# Mutating a minibinder against a PAD1/JAB1 protein

The target is a putative metal-dependent protease of the PAD1/JAB1 superfamily from Caldisphaera.

Target sequence: MKIVLGNLSIFLNLLLKFEEESAGLLIGSTKDDIIYPIIAMPVENVLKSRVEFLANPYDMVVGHMVAENYKLSVVSLYHTHPYGMPIPSNKDINGMKMWPIPWIIISRKGIRAWILKEDDKPIELELS

Starting minibinder sequence: SKQATYADLMVELFEKVDARVGGMSLEEKVEVIKELVREVLEENGVDSEKRYEILVHSLILKFQ

The predicted pose of the binder on its target:
Amino acid sequence: MKIVLGNLSIFLNLLLKFEEESAGLLIGSTKDDIIYPIIAMPVENVLKSRVEFLANPYDMVVGHMVAENYKLSVVSLYHTHPYGMPIPSNKDINGMKMWPIPWIIISRKGIRAWILKEDDKPIELELS
Amino acid sequence: SKQATYADLMVELFEKVDARVGGMSLEEKVEVIKELVREVLEENGVDSEKRYEILVHSLILKFQ
């Protein structure tokens, strides 16, 4: 499984200008185990925390409705670690259990993608 | 009863931007997007430079 960011990489890097965590949905398509996100929809962090993220369930539902309207799918979640590593925290792993699709994590040290396998261990995905 | 979320704002903005930007250059689209985001944020009582910038760039990505 691989994610092709294209112009989204510019958008995702721009989020690093903010000291607060930014988060959202990526909407796109999957073909032959390759994910092609094309729309970014920001979401609220219900914890209102600089260091912890829990997506607003309403925003998640609306994101899926928007994807269906464009005949696309919600293909990943993203969020920033403004002062951390592009690696899932324990809190992120708990969220990934709830939303077991690819998660993209952005930090000043890089952009990396992750998915939970059956043993709840995050495995890194290829980004291009 | 709740304040407008990103989802509420994006749904409204997708409709408004889509209705206006057909046939425009990228530069013209960017100006329309900025105008509409300011209007929608003001209508919803949202005063946040972060939300403005994120919404503008999300929409440019979609409609460019």
């Amino acid at each position: 499984m691989k994610i092709v960011l294209g112009n989204l990489s510019i958008f995702l890097n721009l989020l690093l200008k903010f000291e607060e965590e930014s988060a959202g949905l990526l909407i796109g398509s999957t073909k032959d185990d390759i994910i092609y996100p094309i729309i970014a929809m920001p979401v609220e962090n219900v914890l209102k925390s600089r260091v912890e993220f829990l997506a607003n369930p309403y925003d998640m539902v609306v994101g899926h409705m928007v994807a269906e309207n464009y005949k696309l799918s919600v293909v990943s979640l993203y969020h920033t670690h403004p002062y951390g590593m592009p690696i899932p925290s324990n809190k992120d792993i708990n969220g990934m259990k709830m939303w077991p699709i690819p998660w993209i994590i952005i930090s000043r040290k890089g952009i990396r993608a992750w998915i939970l396998k059956e043993d709840d261990k995050p495995i890194e995905l290829e980004l291009s | 009863s709740k304040q407008a979320t990103y989802a509420d704002l994006m749904v409204e903005l997708f409709e408004k931007v889509d209705a206006r930007v057909g046939g425009m250059s990228l530069e013209e689209k960017v100006e329309v997007i900025k105008e509409l985001v300011r209007e929608v944020l003001e209508e919803n009582g949202v005063d946040s430079e972060k939300r403005y910038e994120i919404l503008v760039h999300s929409l440019i990505l979609k409609f460019q």

All structures here are computed, so read every effect on binding as a prediction rather than a measurement.

1. The starting design is the first reference, and its Leu61, in helix 3, rests against the target's Asn7 and Leu8. The mutation is Leu61Lys, and the predicted verdict is strongly destabilizing for binding. The binder adopts a different pose, with Lys61 touching the target's Pro42 and forming a salt bridge to Asp59. A charged side chain probably suits the original, partly nonpolar site poorly. The mutant is dropped.

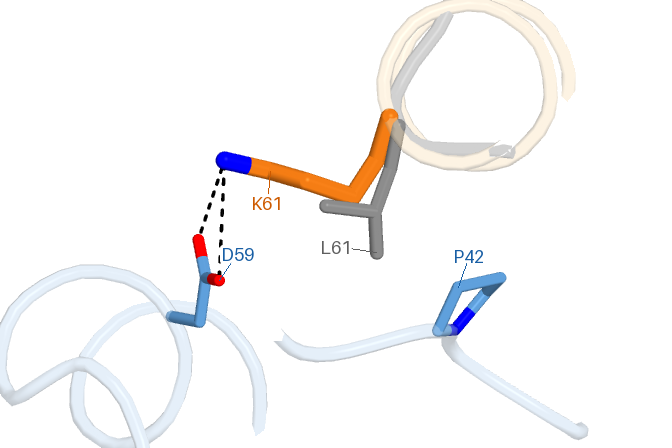
Leu61Lys with the old binder laid onto the new pose, showing the old side chain in gray, the new one in orange, and target Pro42 and Asp59 in blue. The close-ups each come from a single predicted structure, whose polar contacts are dashed; a bond that most other predictions lack is treated as absent in the text.

2. Ser58Ala removes a hydroxyl from a binder residue that grazes the target's Phe11, Ala40 and Pro42. Versus the reference, the mutant is predicted to bind about equally well. Ala58 settles against Phe11, suggesting that either small side chain fits here. The reference keeps serine.

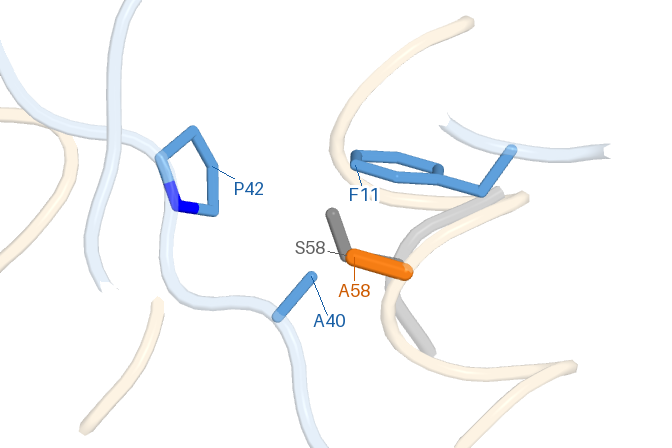
Ser58Ala beside the target's Phe11, Ala40 and Pro42.

3. Asp8Glu lengthens a binder residue hydrogen-bonded to the target's Tyr58, while His57Phe replaces a ring lying on the target's Phe11 and Leu14. Applied to this binder, the pair is predicted to be detrimental. Phe57 keeps the same partners, but Glu8 touches Tyr58 without the hydrogen bond, and binder Phe14 loses contact with target Met41. The longer acid may be poorly placed for bonding, though neither mutation is tested alone. Both are dropped.

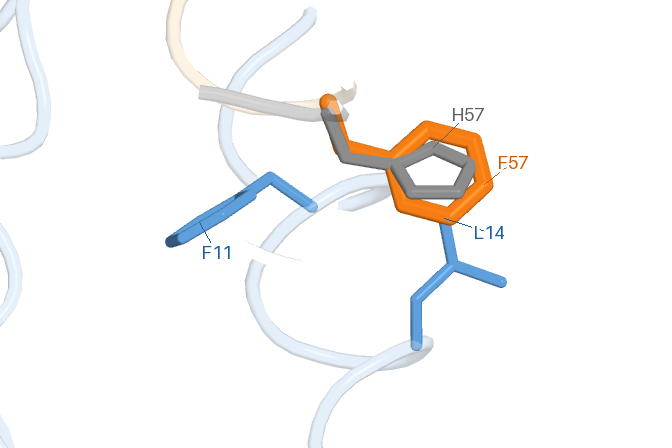
His57Phe with the target's Phe11 and Leu14.

4. Binder Arg51 forms a salt bridge with target Glu44, and binder Ile54 nestles among the target's Leu15, Phe18 and Pro42. When Arg51His and Ile54Met are introduced, the predicted complex is far weaker. No reliable pose emerges, so new contacts cannot be read. Histidine, shorter and mostly uncharged, is probably a poor partner for glutamate, and flexible methionine may fit less snugly than isoleucine. The reference stands.

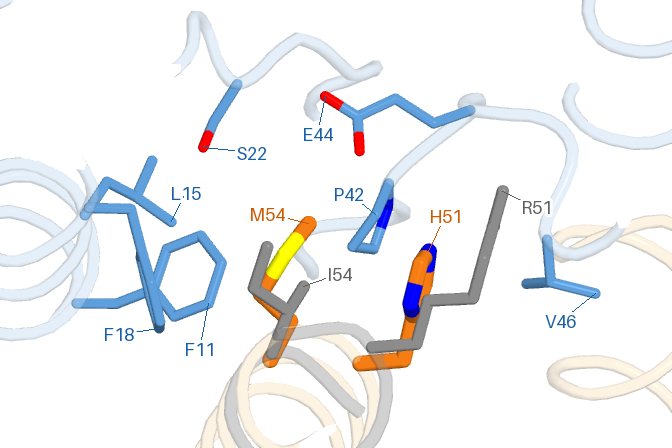
Arg51His and Ile54Met amid target residues including Leu15, Phe18, Pro42 and Glu44.

5. Met10Arg changes a binder residue lying against the target's Met41 and Pro42, and Glu53Tyr changes one that pairs with target Lys17 and touches Phe18. In summary, the prediction is a large setback. The binder cannot be placed with confidence. Putting a charge on a nonpolar patch, removing a salt bridge, or both could be responsible. Neither mutation is kept.

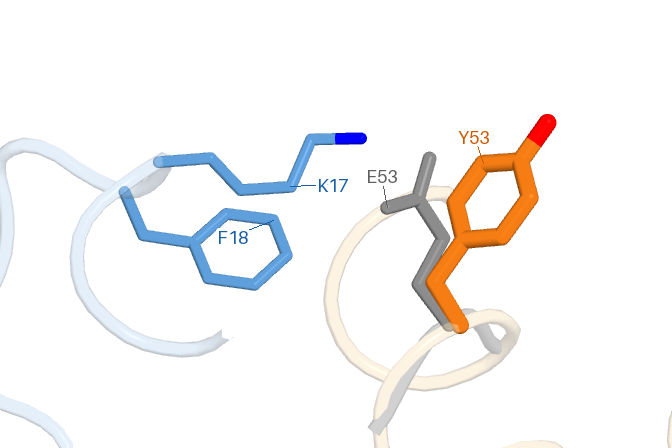
Glu53Tyr near target Lys17 and Phe18, with the mutant laid onto the reference pose.

6. Binder Phe14, in helix 1, contacts the target's Ile39, Met41 and Val66. The mutation is Phe14Leu, and the predicted verdict is stabilizing for binding. Leu14 only brushes the target's Val66 and Tyr70, so the contacts do not explain the gain. Perhaps the smaller side chain lets the neighboring helices settle more comfortably. This mutant becomes the reference.

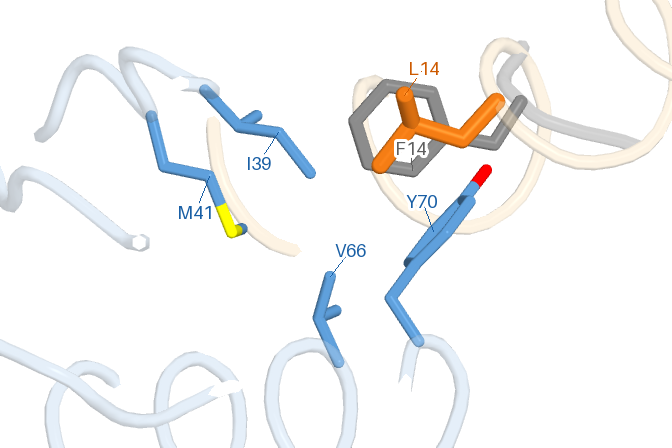
Phe14Leu with the target's Ile39, Met41, Val66 and Tyr70.

7. Phe63Val and Gln64Asn alter the binder's C-terminal residues, which lightly touch the target's Tyr70 and Asn7, respectively. Versus the reference, the mutant is expected to bind about as well. Val63 has no consistent partner, Asn64 still skims Asn7, and binder Asp18 gains contact and a hydrogen bond with target Tyr70. This end of the binder appears peripheral and fairly tolerant. The reference is unchanged.

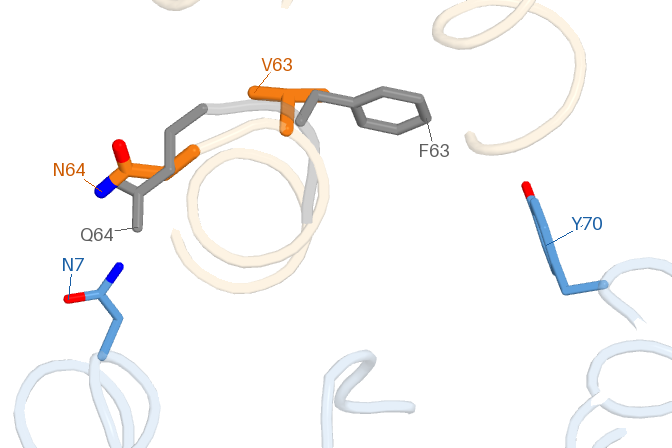
Phe63Val and Gln64Asn with the target's Tyr70 and Asn7.

8. Ala7Ile enlarges a binder residue touching target Val62, and Phe63Tyr adds a hydroxyl to the ring grazing target Tyr70. Applied to this binder, the pair is predicted to be neutral. Ile7 reaches the target's Met41, Tyr58 and Asp59 as well as Val62, while Tyr63 remains marginal. Binder Leu14, Asp18 and Gln64 gain contacts, but binder Asp8 and Lys50 lose their hydrogen bonds to target Tyr58 and Ser22. The gains and losses may cancel, and the mutant is set aside.

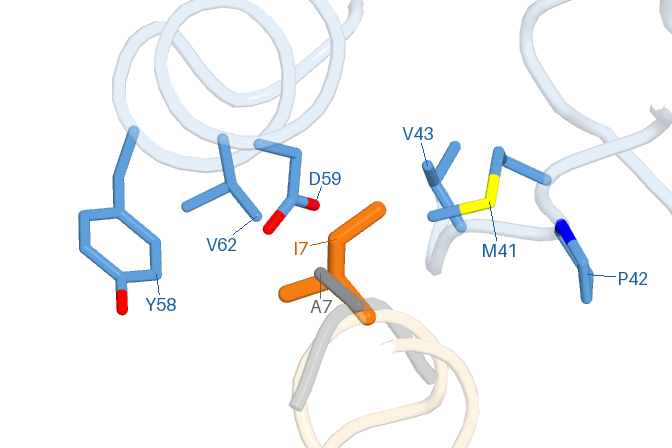
Ala7Ile among target residues including Met41, Tyr58, Asp59 and Val62.

9. Binder Asp18 makes glancing contact with target Tyr70, while binder Ser58 touches target Phe11 and hydrogen-bonds to the backbone of Ala40. When Asp18Asn and Ser58Val are introduced, the modeled complex is weaker. Asn18 makes no lasting contact, Val58 meets Phe11 and Ala40 without the hydrogen bond, and binder Leu61 loses target Leu8. Since alanine is tolerated at position 58, valine's branched bulk is a likelier problem than the missing hydroxyl, though Asp18Asn may contribute. Both are dropped.

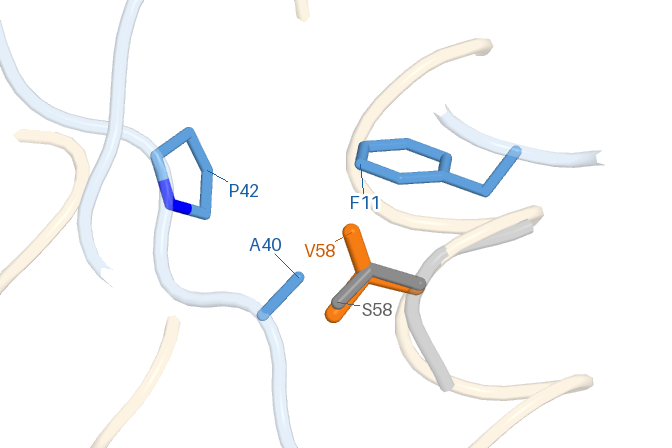
Ser58Val beside the target's Phe11, Ala40 and Pro42.

10. Ala7Gly trims a binder residue touching target Val62, and Leu61Val shortens one touching the target's Asn7, Leu8 and Phe11. In summary, the prediction is an improvement. The Gly7 backbone hydrogen-bonds to target Asp59, and Val61 stays against Leu8. Binder Ser58 trades its hydrogen bond to target Ala40 for simple packing. Smaller residues may allow a closer approach, but the credit cannot be divided. Both mutations join Phe14Leu in the reference.

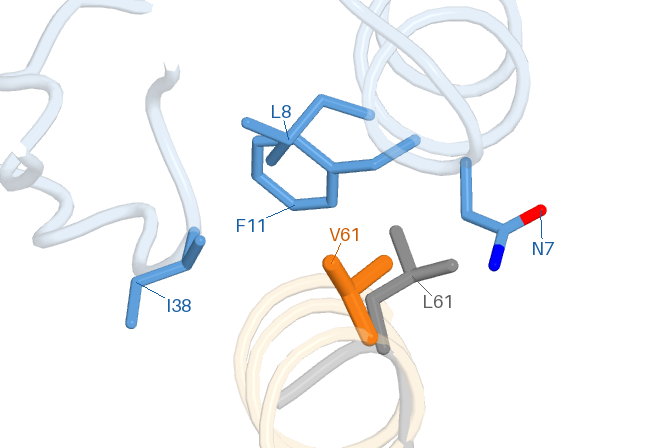
Leu61Val with the target's Asn7, Leu8, Phe11 and Ile38.

11. Binder Thr5 touches target Tyr58 and hydrogen-bonds to Asp59, while binder Lys62 lies along the target's Ile39 and Tyr70. The mutations are Thr5Ala and Lys62Glu, and the predicted verdict is strongly destabilizing for binding. Ala5 keeps only Tyr58, Glu62 keeps only Ile39, and binder Tyr6 loses its backbone hydrogen bond to target Glu44. Threonine's hydroxyl may anchor the start of helix 1, and lysine may suit the Tyr70 ring better than a shorter acid does. The reference stands.

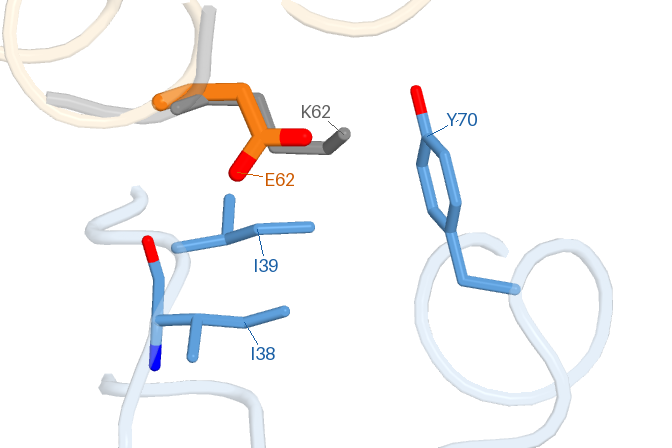
Lys62Glu with the target's Ile38, Ile39 and Tyr70.

12. Ser58Asp puts an acid where the binder meets target Phe11 and Ala40, and Lys62Arg changes the residue lying along target Ile39 and Tyr70. Versus the reference, the mutant is predicted to bind far worse. It yields no dependable pose. Burying a carboxylate beside a nonpolar ring and the target's backbone is probably costly, although arginine may share the blame. Neither is carried forward.

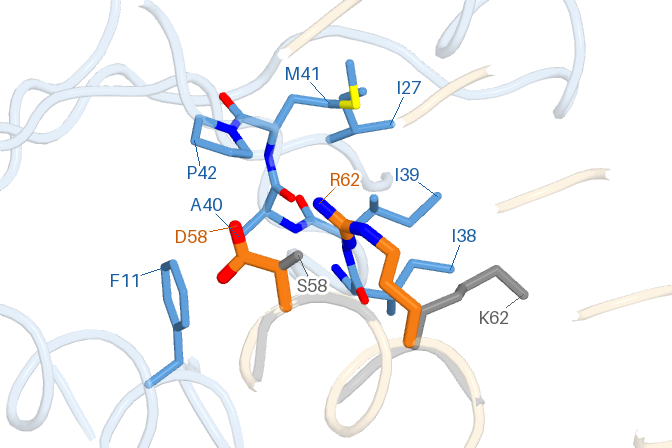
Ser58Asp and Lys62Arg laid onto the reference pose, near target residues including Phe11, Ile39 and Ala40.

13. Lys2Arg alters a binder loop residue with no regular target partner, and His57Phe again replaces the ring on the target's Phe11 and Leu14. Applied to this binder, the pair is predicted to be beneficial. Arg2 lies against target Tyr58 and hydrogen-bonds to it, Phe57 keeps both nonpolar neighbors, and binder Ser58 regains its bond to the target's Ala40 backbone. His57Phe also appears in mutant 3, which loses a bond to Tyr58, so bonding to that tyrosine may help explain the difference. Phenylalanine's own effect remains unknown. Both mutations enter the reference.

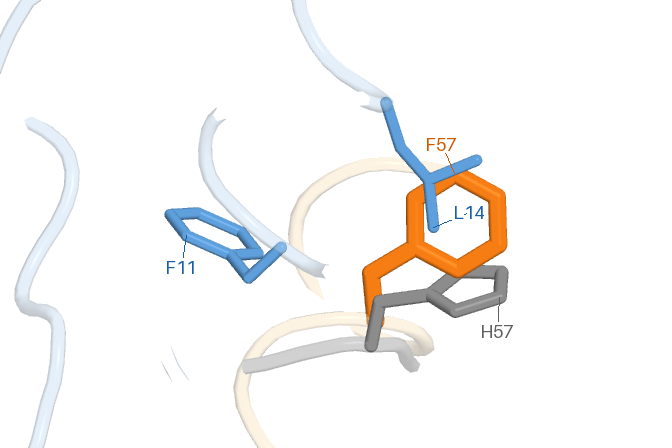
His57Phe against the target's Phe11 and Leu14.

14. Binder Gly7 bonds through its backbone to target Asp59, and binder Lys62 contacts target Ile39 and Tyr70. When Gly7Leu and Lys62Arg are introduced, the computed complex is much weaker. Leu7 touches the target's Met41, Val43, Asp59 and Val62 but lacks the backbone bond, and Arg62 loses Tyr70. Binder Leu14 gains target Met41, yet binder Thr5 loses its bond to Asp59, and binder Arg2 and Asp8 lose their packing against target Tyr58. Leucine may displace this polar cluster, but isoleucine is tolerated here in mutant 8, so Lys62Arg could matter as much. The mutant is dropped.

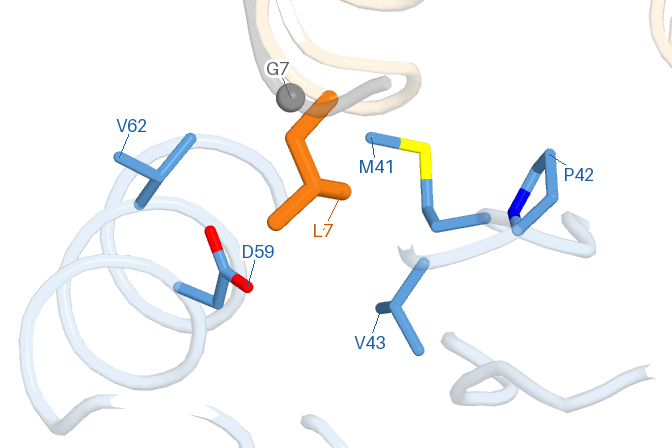
Gly7Leu among the target's Met41, Pro42, Val43, Asp59 and Val62.

15. Arg51Met removes the binder charge that pairs with target Glu44. In summary, the prediction is a setback. Met51 only skims Glu44, and binder Thr5 and Tyr6 lose, respectively, a contact and a backbone hydrogen bond with that same glutamate. This single mutation suggests that the salt bridge both attracts Glu44 and orients it for other partners. Arginine stays.

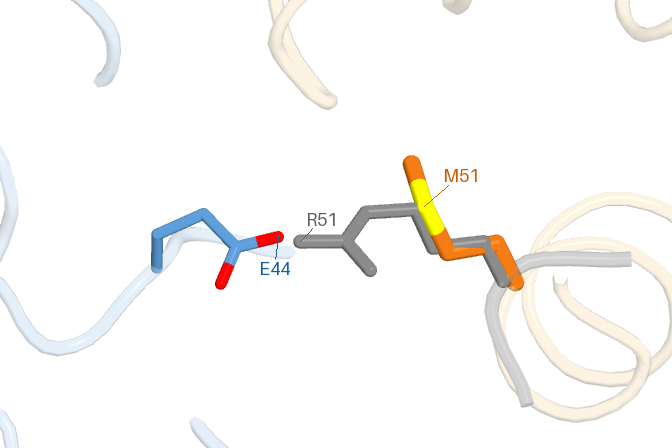
Arg51Met beside the target's Glu44.

16. Binder Leu14 lightly touches the target's Met41, Val66 and Tyr70, while binder Glu53 pairs with target Lys17 and rests on Phe18. The mutations are Leu14Phe and Glu53Ile, and the predicted verdict is neutral for binding. Phe14 sits against Met41 and Val66, and Ile53 gives up the salt bridge while contacting the target's Leu14 and Phe18. Binder Ser58 again swaps its bond to target Ala40 for packing, and binder Val61 loses target Asn7. Because mutant 6 favors leucine at binder position 14, Ile53 may be offsetting the reversal, though this is untested. The reference is unchanged.

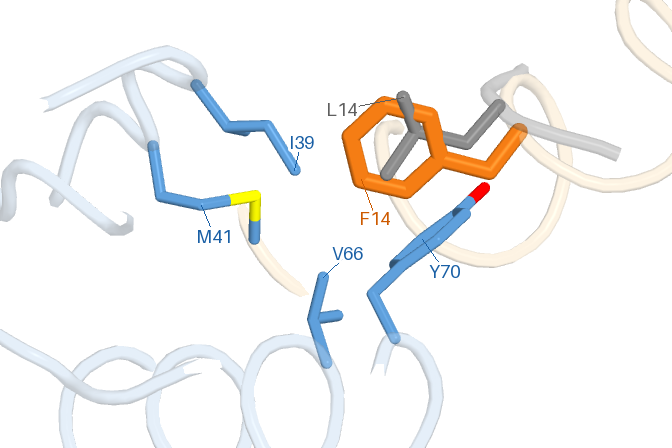
Leu14Phe with the target's Ile39, Met41, Val66 and Tyr70.

17. Leu55Ile changes a binder residue that does not consistently reach the target, and Ser58Arg replaces the serine touching target Phe11 and bonded to the Ala40 backbone. Versus the reference, the mutant is expected to bind far worse. Its placement on the target is uncertain. Arginine is probably too large and charged for a site that accepts serine and alanine, although Ile55 could also disturb the binder's own helix. Neither is kept.

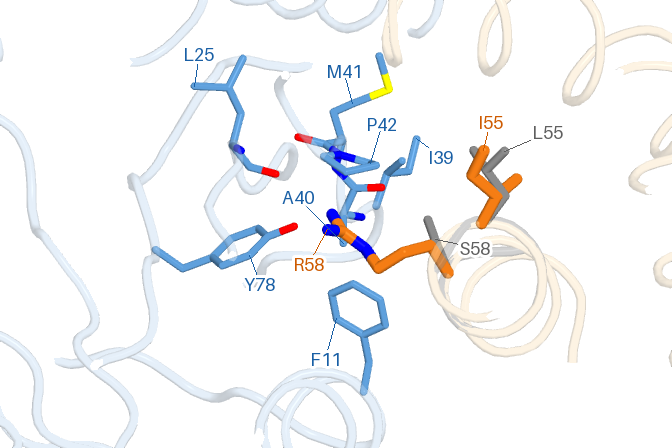
Leu55Ile and Ser58Arg laid onto the reference pose, near target residues including Phe11, Ala40 and Pro42.

18. Tyr6Lys replaces a binder residue that covers the target's Pro42, Val43 and Glu44 and bonds to Glu44 through its backbone. Met10Pro replaces one lying on target Met41 and Pro42. Applied to this binder, the pair is predicted to be highly detrimental. No trustworthy pose results. Lysine lacks tyrosine's flat packing surface, and proline probably disrupts helix 1, so either could be responsible. Both are dropped.

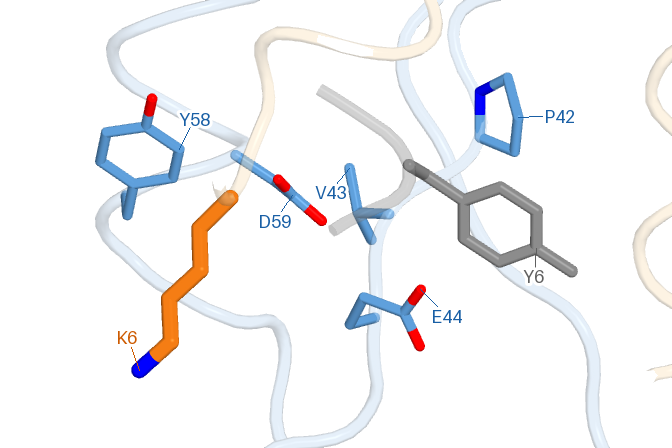
Tyr6Lys laid onto the reference pose, near target residues including Pro42, Val43 and Glu44.

The best design overall is mutant 13, which carries Lys2Arg, Ala7Gly, Phe14Leu, His57Phe and Leu61Val. It is predicted to bind far better than the starting design, and its interface is modeled with confidence.

Final sequence: SRQATYGDLMVELLEKVDARVGGMSLEEKVEVIKELVREVLEENGVDSEKRYEILVFSLIVKFQ

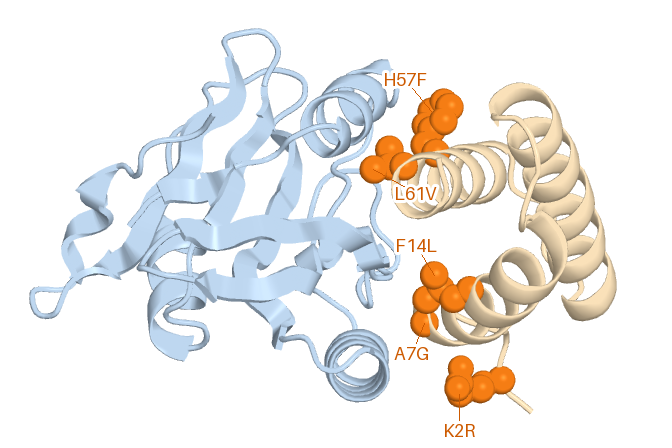
The final complex, with the target in pale blue, the binder in pale orange, and side chains that differ from the start as orange spheres.

The predictions favor a binder that covers this target's nonpolar surface with two helices and surrounds it with polar contacts. From helix 1, Tyr6 and Met10 supply aromatic and nonpolar side chains for the target's stretch from Met41 to Glu44. From helix 3, Ile54 and Phe57 cover the target patch formed by Phe11, Leu14, Leu15 and Phe18, and a compact nonpolar residue at position 61 meets target Leu8. Binder position 58 does best with serine or alanine, and position 14 favors leucine over phenylalanine when changed alone.

Around this center, the predictions favor arginine at binder position 51 for target Glu44. Binder Lys50 and Glu53 pair with target Glu20 and Lys17, though the former is never varied and the latter appears replaceable by isoleucine. The binder's Arg2, Thr5, Asp8 and Gly7 backbone supply hydrogen bonds to the target's Tyr58 and Asp59. Lysine is the safest choice at binder position 62, since every mutant replacing it fares far worse, albeit always with a second mutation.

The predictions argue against lysine at binder position 61 and against removing the charge at 51. On the less direct evidence of paired mutations, they also discourage bulk or charge at 58, arginine or proline at 10, and changes that strip hydrogen bonds from the start of helix 1. Extra contact alone is a poor guide, as the favored designs often use smaller side chains while preserving the surrounding polar contacts.